# Substitutions in a minibinder against a Ralstonia DUF1484 protein

A lone tyrosine supplies the only aromatic ring in this site on the DUF1484 domain-containing protein from Ralstonia. Around it lies a mostly helical surface, rich in leucine and dotted with charges, which faces a two-helix minibinder of 64 residues.

Target sequence: MRKPIQPPQVLALTQLCELVQRLRPEPAHGNKRTVPASAATLRQLEATGTLIYMTTEEACAQLLNVCNGLVGILQLLDVWGERSTECRCLYSLLAPLKRELDGAVQDVQAML

Starting binder: SPLSSPAARRALRKFFLLVLEMKRFLFGVRRVYEEKGETEEGEEEIPAIVQRFVTRAAAIMDAP

Structure prediction before any mutation:
């Protein structure tokens, strides 16, 4: 059976979870003495974390581009709203949705 | 829609919390190298940074 092709960010998240599980302190030890991670493990954590972080920032940038496009659409609807009831109605429906999207994007950016 | 479900919203929140902890880890390691270089003092600080990340990441992963 052939393996399905995985997006790189899904693979990176899986690798991160595996690294975290391997590095968890064993409860049976009872001692929380810190054991140095090997240089290879540290590099794996850095590489995996960097990929996930950069992919997340790129997705946020794409969401901002959508927000900017909606600004343009709303501006067009506003200009034509004086001449078209349909454009005025669409503006009234779309503007609150765009406002909610702006808030969601801002909340995500604040976490990063 | 699957994107509007409460379960999808919880999963997304957990993902971004994990990303925040990864950012703190990456910047913490970078700070140590920038301030102390590859000295023994800098390399001794790294295990604590790793353990804090692992502990917090594991808690996020274990949350319902």
């Amino acid at each position: 059976m052939r393996k399905p092709i995985q997006p790189p960010q899904v693979l990176a998240l899986t690798q991160l979870c595996e690294l975290v599980q391997r590095l968890r302190p064993e409860p049976a030890h009872g001692n929380k003495r810190t054991v140095p991670a090997s240089a290879a493990t540290l590099r794996q954590l850095e590489a995996t974390g960097t990929l996930i972080y950069m992919t997340t920032e790129e997705a946020c940038a794409q969401l901002l581009n959508v927000c900017n496009g909606l600004v343009g659409i709303l501006q067009l609807l506003d200009v034509w709203g004086e001449r078209s009831t349909e454009c005025r109605c669409l503006y009234s429906l779309l503007a609150p949705l765009k406002r909610e999207l702006d808030g969601a994007v801002q909340d995500v950016q604040a976490m990063l | 829609s699957p994107l509007s479900s409460p379960a999808a919203r919880r999963a997304l929140r957990k993902f971004f919390l994990l990303v925040l902890e990864m950012k703190r880890f990456l910047f913490g390691v970078r700070r140590v190298y920038e301030e102390k270089g590859e000295t023994e003092e800098g390399e001794e600080e790294i295990p604590a940074i790793v353990q804090r990340f692992v502990t917090r990441a594991a808690a996020i992963m274990d949350a319902p």

All structures and binding effects here come from computation, and only experiments could confirm them. Each mutant is made from, and compared with, the incumbent, meaning the best design so far. Substitutions are always in the binder.

## Tryptophan in place of Phe15, arginine in place of Leu26, glycine in place of Ala57

How do a larger ring, a new charge and a glycine fare together?

The mutant is predicted to bind worse, so the start remains the incumbent. Originally, Phe15 rests on target Ile52, Leu26 on target Glu46 and Gly49, and Ala57 on target Val20. The mutant cannot be placed reliably, leaving crowding, misplaced charge and a loosened helix as possible causes.

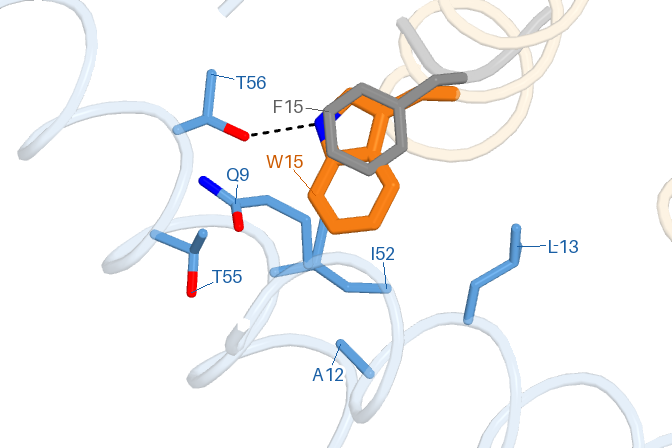
Tryptophan in place of Phe15 near target Leu13, Ile52 and Thr56, with the old side chain gray, the new one orange and the target's residues blue. In every panel, a dashed line is a polar contact in that particular model; the text goes by what most predictions agree on, which may be fewer bonds.

## Arginine in place of Leu20

What does a positive charge do at this first-helix position?

It gives better predicted binding, and Arg20 is carried forward. Both side chains only graze target Met111, and binder Pro47 leaves target Pro36, so the contacts do not explain the gain. Arginine may suit a partly exposed position better than leucine.

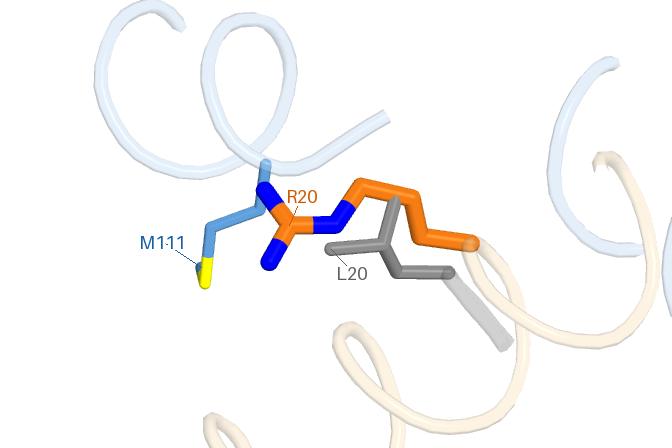
Arginine in place of Leu20, beside target Met111.

## Arginine in place of Tyr33

Does a ring or a charge serve better late in the first helix?

The arginine mutant is expected to be a stronger binder and becomes the incumbent. Tyr33 has no lasting contact with the target, whereas Arg33 forms a salt bridge with target Glu46, the likely source of the gain.

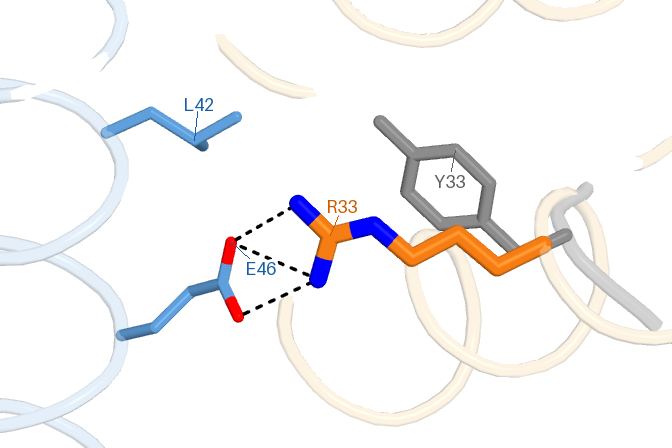
Arginine in place of Tyr33, with target Leu42 and Glu46.

## Phenylalanine in place of Leu18

What follows from enlarging this nonpolar first-helix residue?

Predicted binding is about the same, and Leu18 stays. Phenylalanine keeps leucine's contact with target Leu16 and also reaches target Leu13. Elsewhere contacts both form and break, perhaps cancelling out.

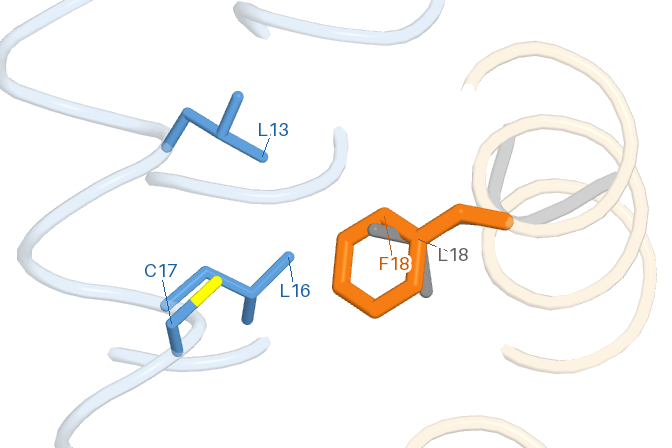
Phenylalanine in place of Leu18, with target Leu13, Leu16 and Cys17.

## Methionine in place of Lys23

What happens when a long first-helix side chain loses its charge?

The mutant is predicted to bind worse, so Lys23 is retained. Both residues lie against target Tyr53, though binder Phe53 loses touch with target Leu45. Lysine's amino group may matter: it hydrogen-bonds to the backbone of target Leu112 in the starting model, although that bond is not evident in the incumbent.

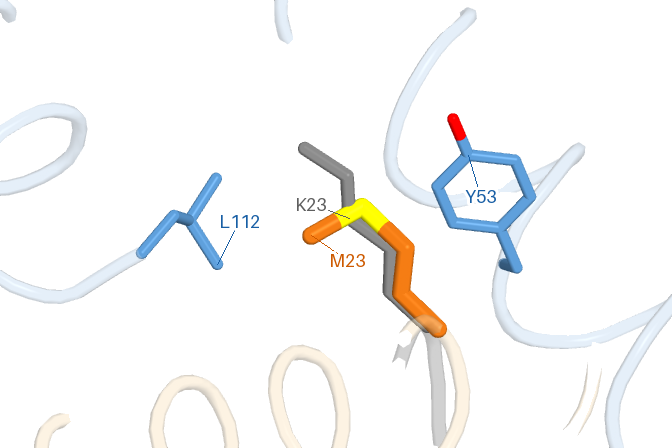
Methionine in place of Lys23, with target Tyr53 and Leu112.

## Glutamate in place of Arg20, arginine in place of Met22

How does the first helix take one charge reversed and another added?

A far weaker binder is expected, and the incumbent stands. In the incumbent's model, Arg20 now touches target Met111 and Leu112 and hydrogen-bonds to the former's backbone, while Met22 lies against target Leu16 and Ile52. The mutant has no trustworthy bound structure. Burying arginine among nonpolar residues is plausibly costly, but the glutamate may contribute too.

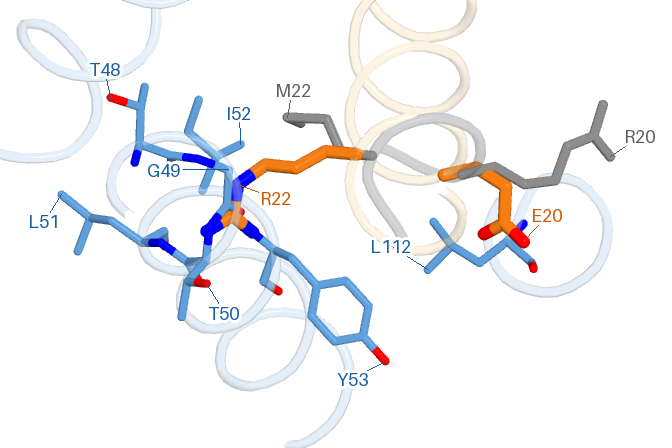
Arginine in place of Met22 and glutamate in place of Arg20, laid onto the earlier design's pose near target Gly49, Ile52, Tyr53 and Leu112.

## Asparagine in place of Phe15

What does a small polar residue do in this first-helix spot?

Predicted binding hardly changes, and Phe15 is kept. The ring covers target Leu13 and Ile52, whereas asparagine merely brushes Leu13. New second-helix contacts with target Val20 and Gln21 may compensate, or the ring may contribute little.

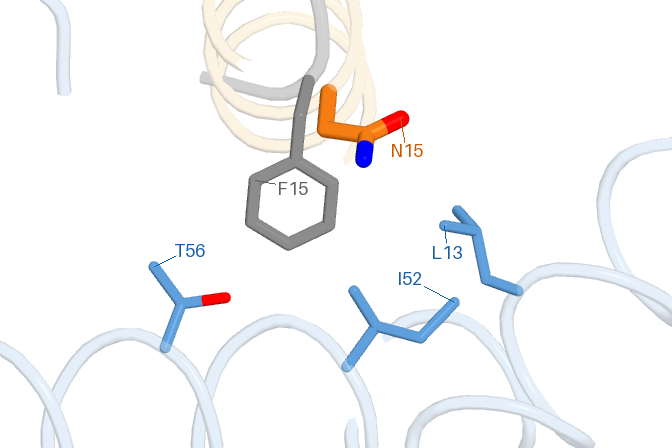
Asparagine in place of Phe15, with target Leu13, Ile52 and Thr56.

## Alanine in place of Leu18, valine in place of Leu26, tryptophan in place of Phe53

What comes of shifting bulk from the first helix to the second?

This mutant is predicted to bind far worse and is set aside. In the incumbent, Leu18 meets target Leu16, Phe53 meets target Leu16 and Leu45, and Leu26 spans target Glu46, Gly49 and Thr50. Shorter residues could leave gaps and tryptophan could crowd its neighbors, but no dependable model of the complex settles this.

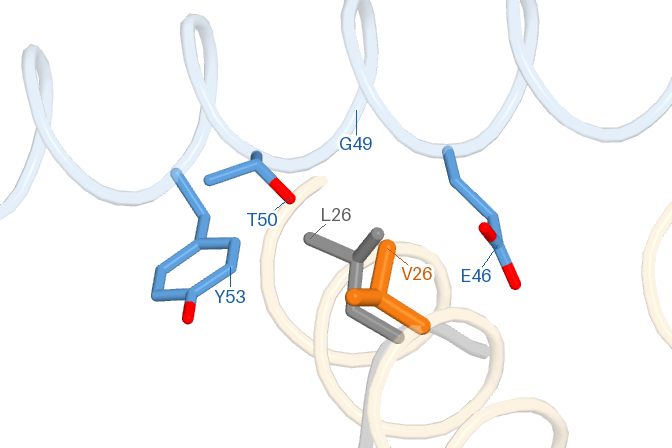
Valine in place of Leu26, with target Glu46, Gly49, Thr50 and Tyr53.

## Valine in place of Phe16, lysine in place of Arg33, asparagine in place of Gln51

How do three smaller side chains of similar character compare?

Expected binding is roughly level, so the incumbent stays. Val16 loses target Thr56 but keeps target Val108, Met111 and Leu112. Lys33 preserves the salt bridge to target Glu46, and second-helix Asn51 only skims target Thr34, where glutamine rests. Most of the original chemistry survives, which may explain the tie.

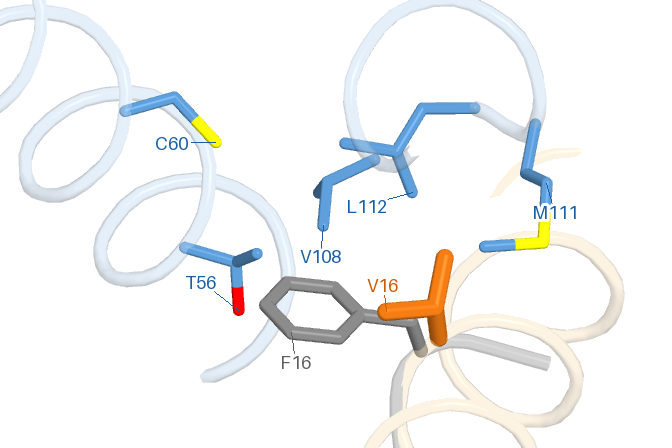
Valine in place of Phe16, with target Thr56, Val108, Met111 and Leu112.

## Leucine in place of Phe16, glutamine in place of Pro47

What results from replacing a ring in each helix?

The pair is predicted to bind better, and both substitutions are carried forward. Binder Leu16 gives up target Thr56 while holding target Val108, Met111 and Leu112. Unlike proline, which has no persistent contact, Gln47 leans on target Pro36 and hydrogen-bonds to the backbone of target Ala37. Removing proline may also steady the second helix, though neither substitution is tested alone.

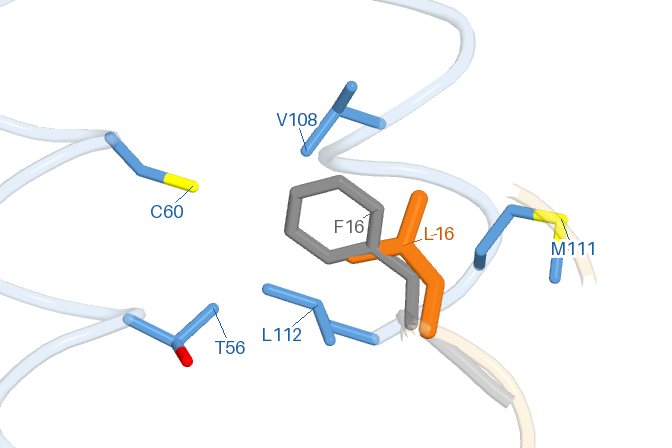
Leucine in place of Phe16, with target Thr56, Val108, Met111 and Leu112.

## Isoleucine in place of Phe25

How does a branched side chain compare with this first-helix ring?

It is expected to make a weaker binder, so Phe25 remains. The ring spreads across target Leu42, Leu45 and Glu46, while isoleucine reaches only Leu45. This patch seems to need a broad side chain.

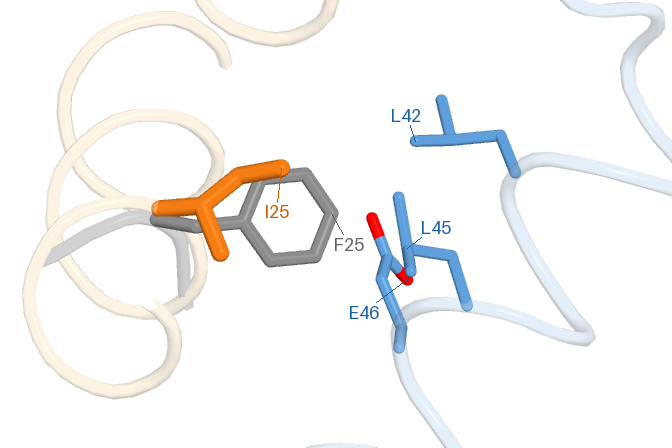
Isoleucine in place of Phe25, with target Leu42, Leu45 and Glu46.

## Arginine in place of Leu18, glutamate in place of Arg20, serine in place of Phe53

What is the effect of a more polar binding face?

Predicted binding is far worse, and none of these is kept. Leu18 and Phe53 both cover target Leu16, but Arg18 only grazes target Leu13 and Cys17, and Ser53 finds no stable partner. Position 20 stays marginal, near target Met111. Uncovering the target's leucine is a plausible cause, although the charge reversal cannot be excluded.

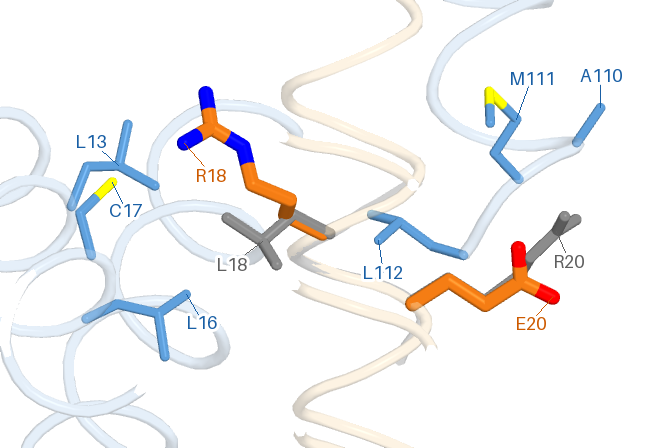
Arginine in place of Leu18 and glutamate in place of Arg20, with target Leu13, Leu16, Cys17 and Met111.

## Valine in place of Phe53

What if this second-helix residue shrinks but stays nonpolar?

The mutant is predicted to bind about as well, and Phe53 stays. Valine loses the ring's contact with target Leu16, while binder Phe27 gains one with target Tyr53 and binder Met22 shifts from target Ile52 to Gly49. The ring appears dispensable when it alone is replaced.

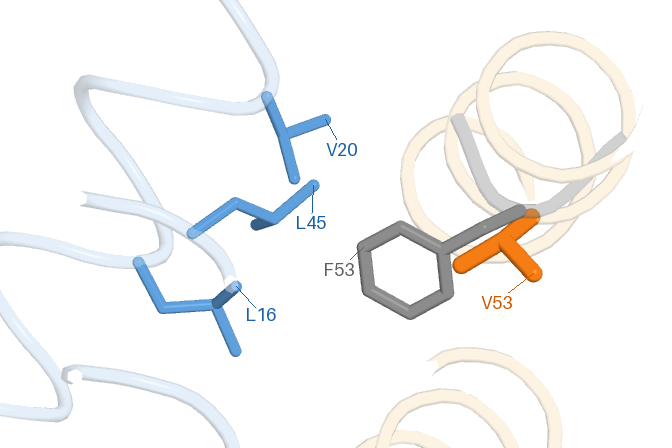
Valine in place of Phe53, with target Leu16, Val20 and Leu45.

## Phenylalanine in place of Gln51

Does an aromatic ring at this second-helix position make a difference?

Expected binding is essentially unchanged, so Gln51 is retained. Phenylalanine keeps the contact with target Thr34 and adds target Pro25. Both lie in a loop, where extra packing may be worth little.

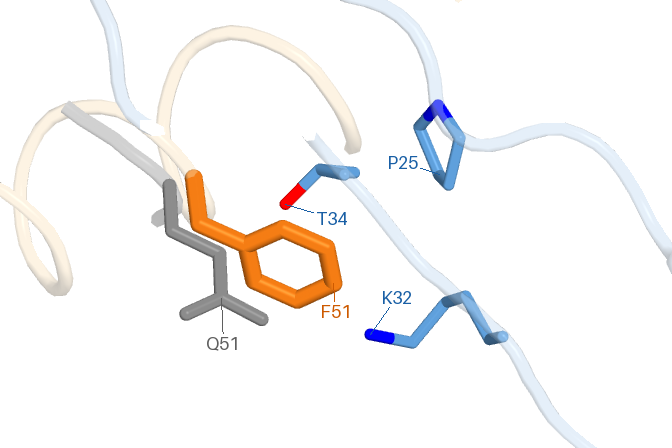
Phenylalanine in place of Gln51, with target Pro25, Lys32 and Thr34.

## Lysine in place of Leu26, tyrosine in place of Arg33

What happens when a positive charge moves along the first helix?

The result is expected to be a far weaker binder, leaving the incumbent in place. Leu26 covers target Glu46, Gly49 and Thr50, whereas lysine meets only target Tyr53. Tyr33 forfeits the salt bridge to target Glu46, undoing an earlier gain. A new bridge from binder Lys23 to target Glu57 apparently cannot offset these losses.

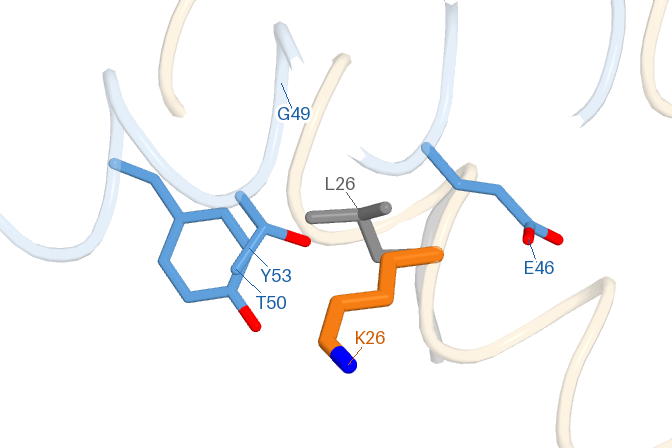
Lysine in place of Leu26, with target Glu46, Gly49, Thr50 and Tyr53.

## Leucine in place of Val19, isoleucine in place of Met22, glycine in place of Val50

How does reshaping nonpolar positions on both helices turn out?

The mutant is predicted to bind better and becomes the incumbent. Leu19 adds target Met111 to valine's contacts with target Tyr53, Thr56 and Leu112. Ile22 keeps target Leu16 and Ile52 and adds Gly49. Val50 brushes several target residues, Gly50 only Leu42. Other contacts shift too, with binder Leu3 settling on target Leu97 and Glu100. A closer first-helix fit is plausible, but no single substitution can be credited.

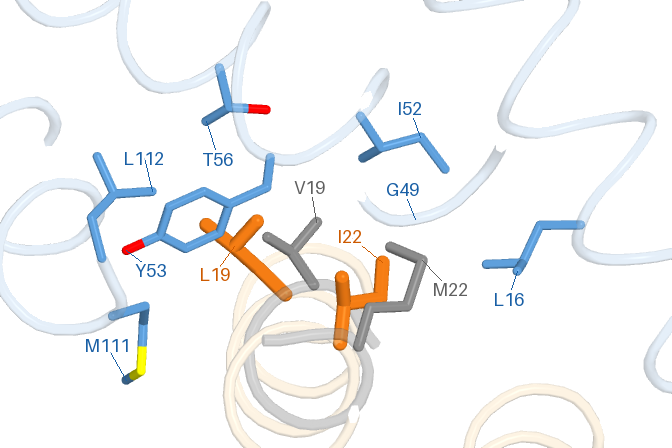
Leucine in place of Val19 and isoleucine in place of Met22, with target Leu16, Gly49, Ile52, Tyr53 and Met111.

## The resulting design and what the target favors

This last incumbent is the best overall and is predicted to bind far better than the start, with a confidently modelled interface. It carries Leu16, Leu19, Arg20, Ile22, Arg33, Gln47 and Gly50.

Final binder: SPLSSPAARRALRKFLLLLREIKRFLFGVRRVREEKGETEEGEEEIQAIGQRFVTRAAAIMDAP

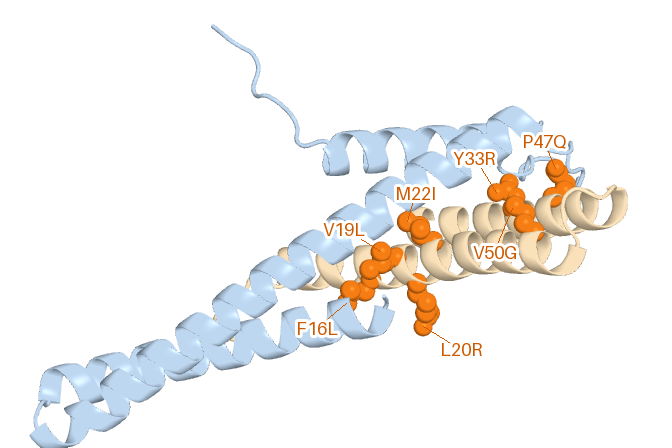
The final complex, with the target pale blue, the binder pale orange and side chains that differ from the start as orange spheres.

The predictions favor a nonpolar face on the binder's first helix. Leucines at 16 and 19 meet target Met111, Ile22 lies against target Leu16 and Ile52, a broad ring at 25 covers target Leu45, and Leu26 fits over target Gly49. Around this face they favor positive residues: Arg20, Lys23, and arginine or lysine at 33 to pair with target Glu46. On the second helix, Gln47 meets the target's loop at Pro36 and Ala37. Binder Val54 and Met61 cover target Val20 and binder Asp62 pairs with target Arg24, though these three are never varied.

Binder positions 15, 51 and 53 each tolerate a marked change, and added contacts alone do not ensure a predicted gain. The predictions disfavor isoleucine at 25 and methionine at 23. They also disfavor combinations that put charge at 18, 22 or 26, place glutamate at 20, or shorten Leu18 and Leu26 while enlarging Phe53.